Editing a nanobody against an Agromyces winged helix-turn-helix transcriptional regulator

The target, a winged helix-turn-helix transcriptional regulator from Agromyces: MRLLMVLSHRGPSSVGDLAAAVGVDQPRASRLVQAAVDAGYVRREVDPNDARRSILVITDAGRTALSAVLDHRRASIERALSDFSADDRAAFARLLTRFAEAWGRTHG

The starting nanobody, numbered sequentially rather than by an antibody scheme: EVQLVESGGGLVQPGRSLTLSCAASGFTVSGRFMGWYRQAPGKQRELVAAIGGGKTSYADSVKGRFTISRDNAKNSIYLQMNSLRPEDTALYYCAARRLGSLELYWGQGTQVTVSS

Co-folded model of the target and the binder:
């Protein structure tokens, strides 16, 4: 699922870029990509900027699969926050957003 | 043990309707990514319809004709197939995503044949 999250966030990406972003070696990234293609989550396209390369694009079915994971994660977070005040929930959301943004800048 | 059992396939005339069912055991279908795939002779298996996280998606070839749905009380998903065409002839598989993986559990398949 991290592979689908990367494609959803970054858009079309090469296998090498996905391997780096997911934190796995290229052979493992290639296996994950093939599994995603076989399941219909991802399709291969020719890179519009370099016809010798292919890029990977998330499909509507891939977004549907990602939606299932994100809804489960959201429900778990909501249960964990059930005793938090509205102010504390808002503060948590802001801090989590700041952390995610800082994380994204350091993984450039 | 995870099992997916498809049913409801058969021989139907073009233009008619058919409903496929997939009963799941060994896991709860609620919130799970699940889909219907089909494979015609000599062709690759293709995703027809998927459901997950309150979203559905369809292959372009079946949009407006096929509807996927989920019944949590019966632990099942369904595929309503309307306005069937000969090119819809295939072995139809129910599939569900393994948690923590991109891999799928597969059913055995149910044959749909659309012919005059």
């Amino acid at each position: 699922m991290r592979l689908l999250m990367v494609l959803s966030h970054r858009g079309p990406s090469s296998v090498g870029d996905l391997a780096a972003a997911v934190g796995v070696d290229q052979p493992r990234a290639s296996r994950l990509v093939q599994a995603a293609v076989d399941a219909g989550y991802v399709r291969r396209e020719v890179d519009p900027n370099d016809a010798r390369r292919s890029i990977l694009v998330i499909t509507d079915a891939g977004r549907t699969a990602l939606s299932a994971v994100l809804d489960h994660r959201r429900a778990s977070i909501e249960r964990a926050l059930s005793d938090f005040s509205a102010d504390d929930r808002a503060a948590f959301a802001r801090l989590l957003t700041r952390f995610a943004e800082a994380w994204g800048r350091t993984h450039g | 043990e995870v099992q997916l059992v498809e049913s409801g396939g058969g021989l139907v005339q073009p233009g008619r309707s058919l409903t496929l069912s997939c009963a799941a055991s060994g896991f709860t279908v609620s919130g799970r990514f699940m889909g219907w795939y089909r494979q015609a002779p000599g062709k690759q298996r293709e995703l027809v319809a998927a459901i997950g996280g309150g979203k559905t998606s369809y292959a372009d070839s079946v949009k407006g004709r096929f509807t996927i749905s989920r019944d949590n009380a019966k632990n099942s998903i369904y595929l309503q197939m309307n306005s069937l065409r000969p090119e819809d002839t295939a072995l139809y598989y129910c599939a569900a995503r393994r948690l923590g993986s991109l891999e799928l559990y597969w059913g055995q398949g149910t044959q749909v044949t659309v012919s005059s």

All structures and outcomes here are computed, not measured.

Is G53S with K55R a neutral change as far as binding goes? No, it is predicted to be beneficial. In the binder's CDR2 loop, Gly53's backbone hydrogen bond to target Ser67 gives way to Ser53 packing and hydrogen bonding with target Asp71. Binder Lys55 lay against target Thr64 and Ser67, whereas Arg55 lies along target Arg63 and Thr64 and hydrogen bonds to the threonine. Either new polar contact may help. This mutant becomes the running best.

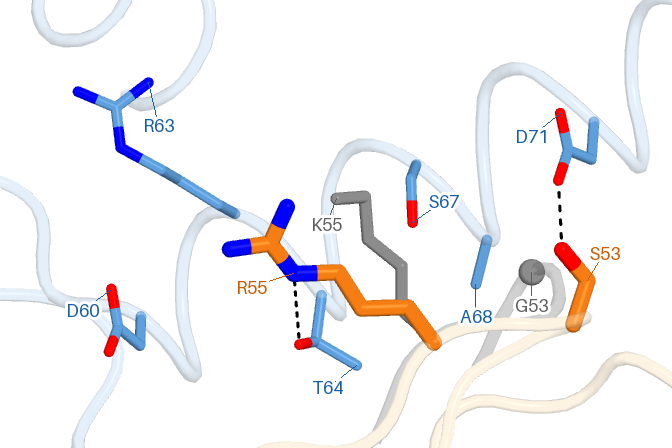
G53S and K55R, with old side chains gray, new ones orange and target residues, including Arg63, Thr64, Ser67 and Asp71, blue. Throughout, dashed lines are the polar contacts of just the one model drawn; the description keeps to bonds found in a majority of the models.

Consider R97W with L104I. Does the pair raise, lower or preserve binding? It lowers predicted binding sharply and is dropped. In the binder's CDR3, Arg97 rested on target Met1 and Leu104 on target Ala39. The mutant cannot be placed reliably on the target, so no contacts reveal whether the bulky tryptophan or the differently branched isoleucine is responsible.

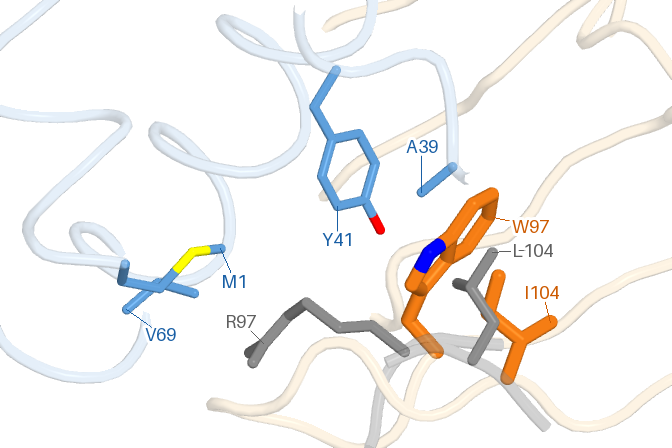
R97W and L104I, with target Met1, Ala39, Tyr41 and Val69.

Any binding penalty from G54R? None; the prediction is a bonus. Binder Gly54 had no lasting contact, while Arg54 reaches target Asp71 and forms a salt bridge. The pairing of opposite charges apparently outweighs any repulsion from nearby target Arg74. The edit joins the running best.

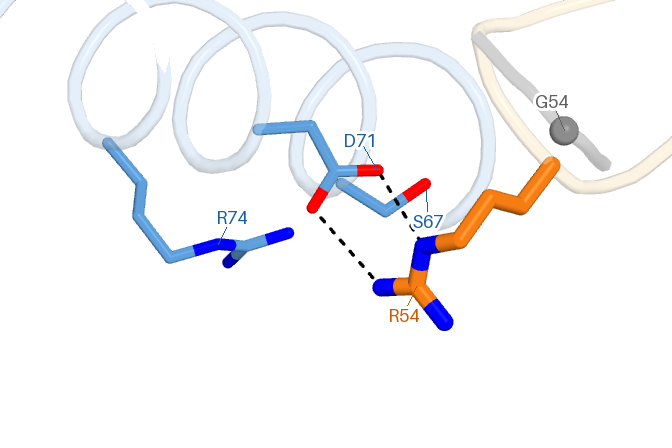
G54R, with target Ser67, Asp71 and Arg74.

Assuming a mutant with R97A and G100S were built, would it beat the running best at binding? The prediction is yes, and both edits are kept. Binder Ala97 gives up the arginine's packing on target Met1 and only grazes target Tyr41. Binder Ser100 brushes target Met1, Val69 and Arg73, where glycine had no steady partner.

The clearer gains lie nearby: binder Leu99 now meets target His72, and binder Leu102 adds target Ala65 and Val69, although binder Ser57 loses its hydrogen bond to target Thr64. The edits may let CDR3 seat its leucines better, but neither can be credited alone.

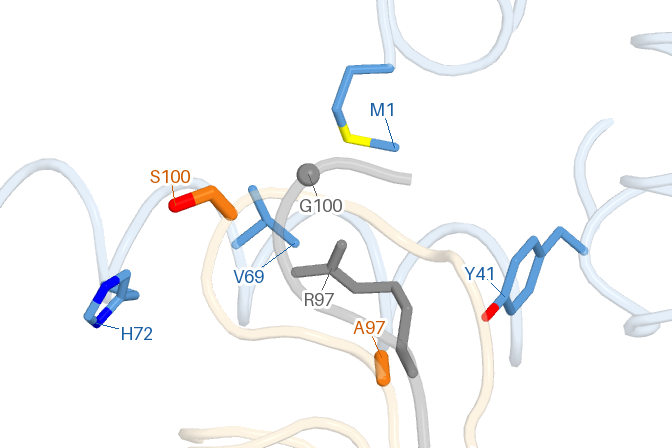
R97A and G100S, with target Met1, Tyr41, Val69 and His72.

Tighter or looser binding after T56L and L102M? Neither, really, as modelled. Binder residue 56 skims target Thr64 before and after. Binder Met102 keeps leucine's backbone hydrogen bond to target Tyr41 and its packing on Tyr41 and Ala65, while trading target Val69 for Met1, Leu4 and Leu66. Binder Arg55 also loses its hydrogen bond to target Thr64. One set of hydrophobic contacts seems to substitute for another, and neither edit is kept.

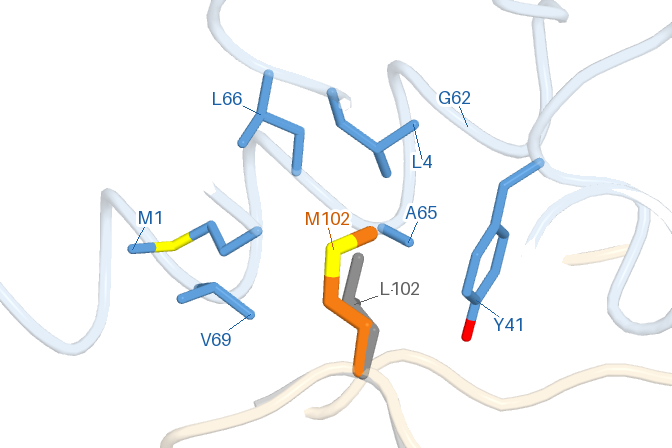
L102M, with target Met1, Leu4, Tyr41, Ala65, Leu66 and Val69.

Is R54Y with L102Y neutral for binding? No, it is predicted to be very detrimental, and the running best stands. Binder Tyr54 cannot replace the arginine's salt bridge and hardly reaches target Asp71. Binder Tyr102 loses the backbone hydrogen bond to target Tyr41 and leaves target Ala65 and Val69. It instead bonds to the backbone of target Met1 and lies among target Met1, Leu4, Leu32, Ala35, Ala36 and Tyr41. Binder Ser53 also comes off target Ala68. The larger ring may displace the binder, though the lost charge could matter as much.

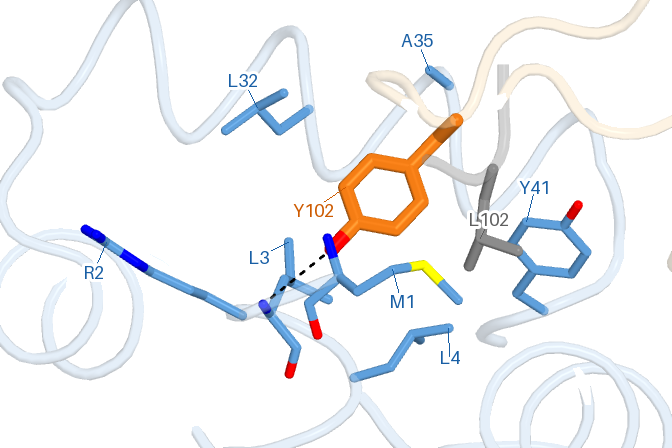
L102Y, with the old binder laid onto the new pose near target Met1, Leu4, Leu32, Ala35 and Tyr41.

Consider I51Y with S57F. Does binding rise, fall or hold? It is computed to fall, so both are discarded. Binder Ile51 lightly touched target Thr64, and Tyr51 finds no steady partner. Binder Phe57 keeps serine's contact with target Asp60 and adds Ala61, but binder Arg54 stops packing against target Asp71. Extra aromatic bulk may distort CDR2, and a nonpolar ring is probably a poor neighbour for aspartate.

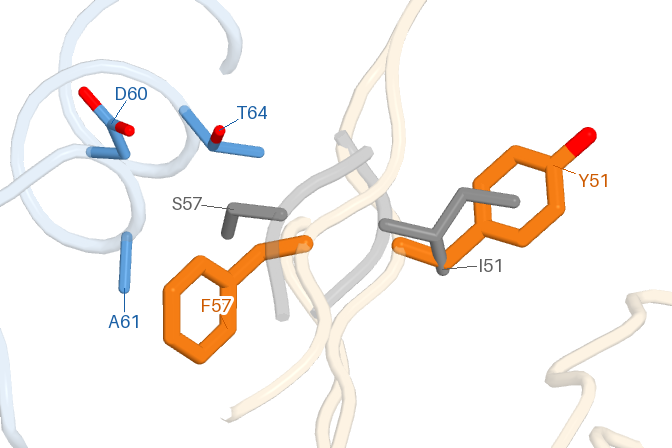
I51Y and S57F, with target Asp60, Ala61 and Thr64.

Any binding penalty from L102M alone? None is predicted, and no bonus either. Binder Met102 again holds target Tyr41 and Ala65 and exchanges target Val69 for Met1, Leu4 and Leu66. With the edit isolated, this hydrophobic patch appears to accept either medium-sized nonpolar side chain. The running best retains leucine.

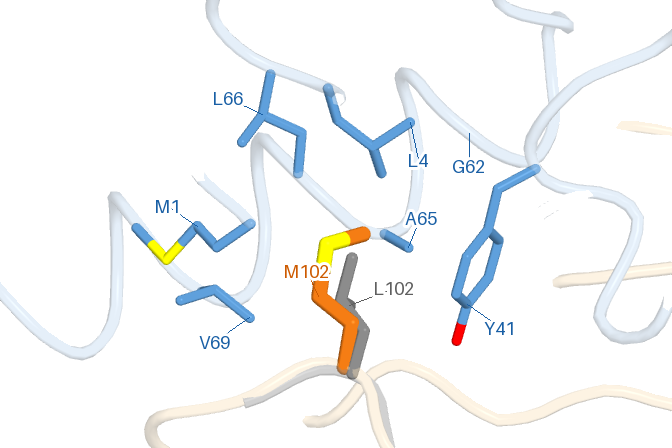
L102M alone, with target Met1, Leu4, Tyr41, Ala65, Leu66 and Val69.

If a mutant with G31S and R55Y were built, would it outbind the running best? Probably not; they are predicted to be about even, and the edits are left behind. Binder residue 31 grazes target Ala68 either way. Binder Tyr55 leans on target Ser67, giving up arginine's packing on target Arg63 and Thr64 and its hydrogen bond, while binder Arg54 loses packing on target Asp71. The contacts do not explain why these losses cost so little.

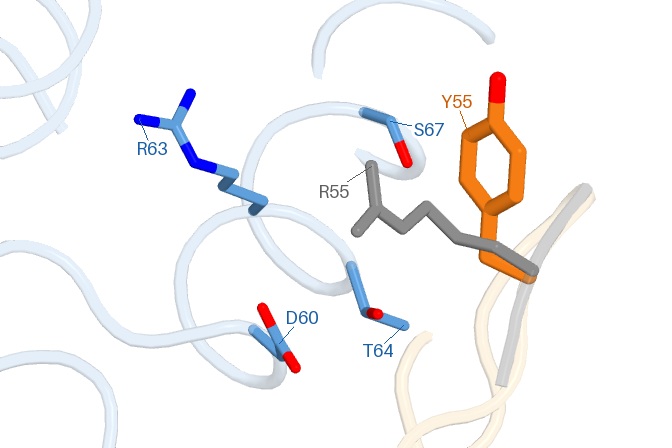
R55Y, with target Asp60, Arg63, Thr64 and Ser67.

Tighter or looser binding after S53G and R55K, which restore the starting residues? Looser, by prediction, so the binder keeps Ser53 and Arg55. Its Gly53 loses the hold on target Asp71 and only brushes Ala68, and its Lys55 skims target Thr64 and Ser67 without a hydrogen bond. Binder Arg54, though unedited, loses both its packing and its salt bridge with target Asp71. This suggests that one or both neighbours help position it.

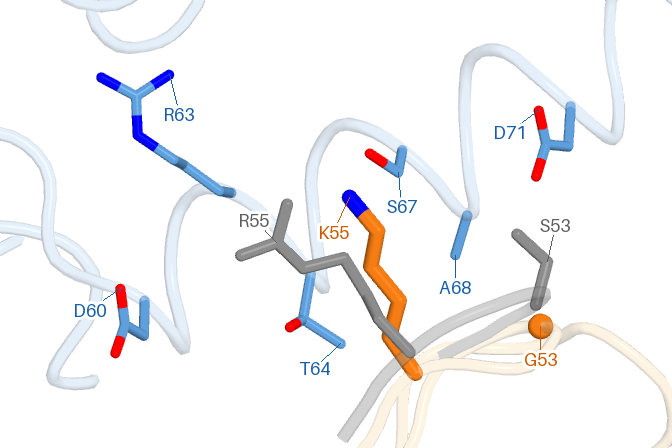
S53G and R55K, with target Arg63, Thr64, Ser67, Ala68 and Asp71.

Is R32Y with R98I a neutral change for binding? No, it is modelled as beneficial, and both edits enter the running best. Neither binder arginine had a stable contact with the target. Tyr32, in CDR1, now rests against target His72 as binder Leu99 lets go of it, while binder Ile98 still has no steady partner. An aromatic ring may suit the histidine better, and shedding positive charge could help near this arginine-rich stretch of target, but the edits are not tested separately.

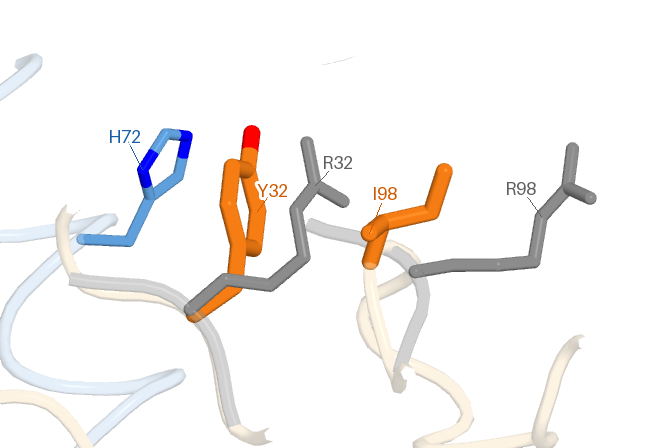
R32Y and R98I, with target His72.

Consider R55N with S57K. Does the pair raise, lower or preserve binding? It greatly lowers expected binding and is rejected. Binder Arg55 had engaged target Arg63 and Thr64, and binder Ser57 sat against target Asp60. Lysine might look like a natural partner for that aspartate, but no trustworthy arrangement of the complex emerges, leaving the cause unresolved.

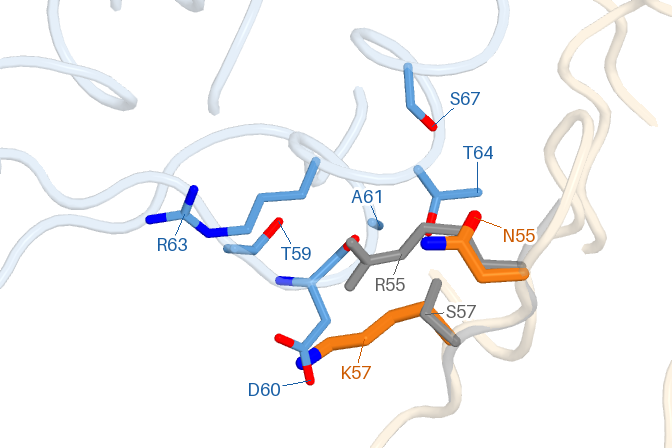
R55N and S57K, laid onto the earlier design's pose near target Asp60, Arg63, Thr64 and Ser67.

Any binding penalty from R55G with L102P? Yes, a heavy predicted penalty, and neither is adopted. The mutant has no dependable bound structure, so only the old contacts offer clues. Glycine removes the binder side chain that lay along target Arg63 and Thor64. Proline restricts the backbone and lacks an amide hydrogen, which could upset the backbone hydrogen bond between binder residue 102 and target Tyr41.

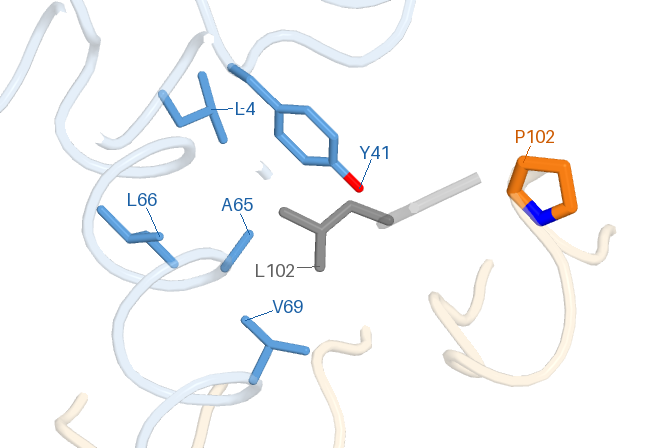
L102P, laid onto the earlier design's pose near target Tyr41, Ala65 and Val69.

Assuming a mutant with G52N and S101G were built, would it beat the running best? Probably not; it is predicted to fall far short and is set aside. Binder Gly52 only skimmed target Thr64 and Ala68. Asn52 presses on both and hydrogen bonds to target Ser67 and the Thr64 backbone, but binder Ser53 loses its packing on target Ala68 and Asp71. Binder residue 101 stays in faint contact with target Met1. Asparagine may wedge its neighbour away, or glycine may loosen CDR3; added hydrogen bonds do not guarantee a gain.

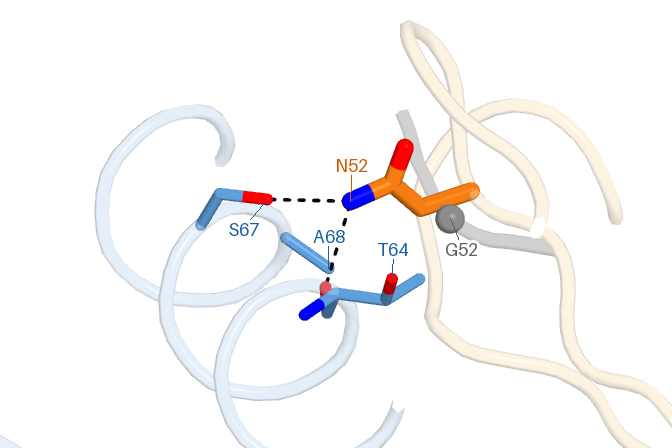
G52N, with target Thr64, Ser67 and Ala68.

Tighter or looser binding after F33N and L104I? Much looser, as computed, with no reliable placement on the target. Binder Phe33 spanned target Tyr41, Thr64 and Ala65, a surface that small, polar asparagine probably cannot cover. Yet L104I, at the binder's contact with target Ala39, has now appeared in two badly faring mutants and may share the blame. Neither edit is kept.

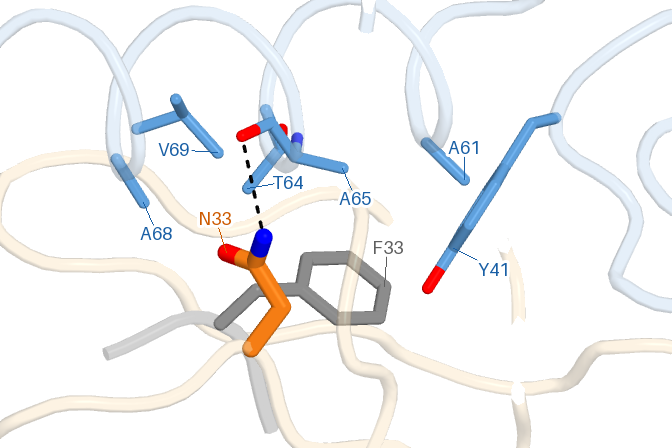
F33N, with target Tyr41, Thr64 and Ala65.

Is L102A neutral as far as binding goes? No, it is predicted to be detrimental, and leucine stays. Binder Ala102 preserves the backbone hydrogen bond and packing with target Tyr41 but no longer reaches target Ala65 or Val69. Since methionine is tolerated here, the likely requirement is enough nonpolar side chain to fill the patch.

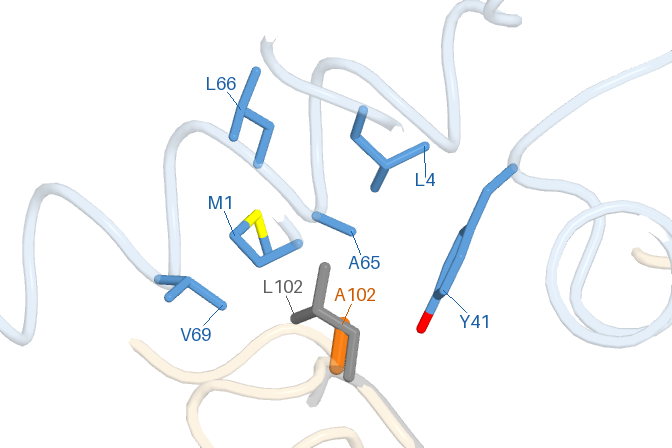
L102A, with target Tyr41, Ala65 and Val69.

Consider F33E with S57Q. Does binding rise, fall or hold? Predicted binding falls steeply, and the running best is unchanged. No convincing complex is obtained. Glutamate would put a charge where binder Phe33 covered target Tyr41, Thor64 and Ala65, which is probably costly, while glutamine might crowd the spot where binder Ser57 met target Asp60. Their effects cannot be separated.

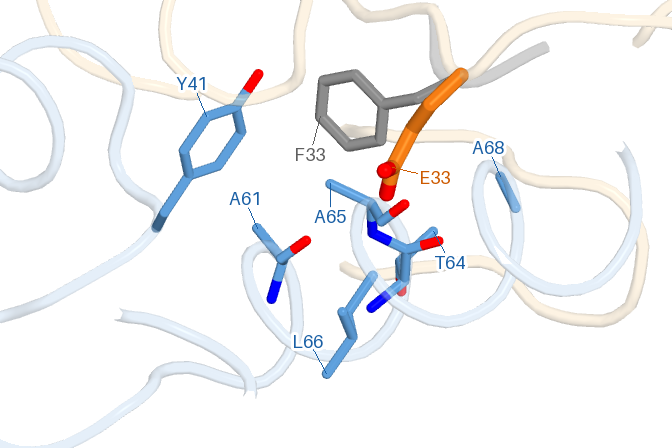
F33E, laid onto the earlier design's pose near target Tyr41, Thor64 and Ala65.

The overall best design carries R32Y, G53S, G54R, K55R, R97A, R98I and G100S. It has a confidently modelled interface and is predicted to bind far better than the start.

Its sequence: EVQLVESGGGLVQPGRSLTLSCAASGFTVSGYFMGWYRQAPGKQRELVAAIGSRRTSYADSVKGRFTISRDNAKNSIYLQMNSLRPEDTALYYCAAAILSSLELYWGQGTQVTVSS

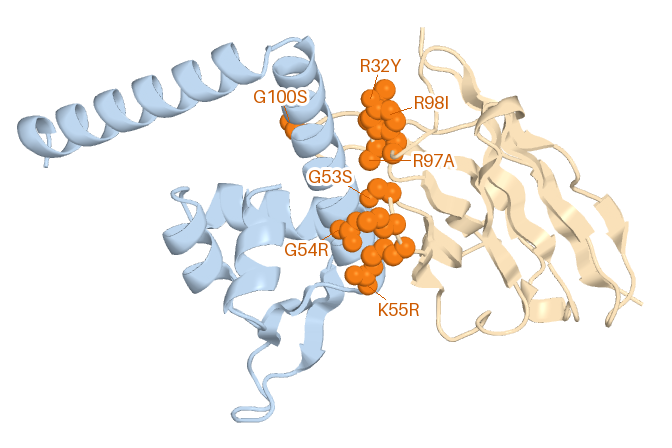
The whole final complex, with the target pale blue, the binder pale orange and side chains that differ from the start as orange spheres.

The predictions favor a binder with a hydrophobic core contact and polar contacts beside it. Binder Phe33 and a medium-sized nonpolar residue at 102, leucine or methionine, cover the patch around target Tyr41 and Ala65, with the backbone of 102 hydrogen bonded to Tyr41. Binder Tyr37 and Leu104 rest on target Ala39, the tyrosine also bonding to its backbone. Along the target helix, the favored binder residues are Ser53 and a positive Arg54 facing target Asp71, Arg55 against target Arg63 and Thr64 (though tyrosine seems tolerated), and an aromatic Tyr32 at target His72.

They also favor keeping binder positions 52, 57 and 97 small, and avoiding polar or charged replacements for Phe33 and alanine, proline or tyrosine at 102. Apart from alanine at 102, these cautions come from paired edits and are less certain. A new contact appears to be worth little if it dislodges the binder's Ser53 or Arg54 from target Asp71.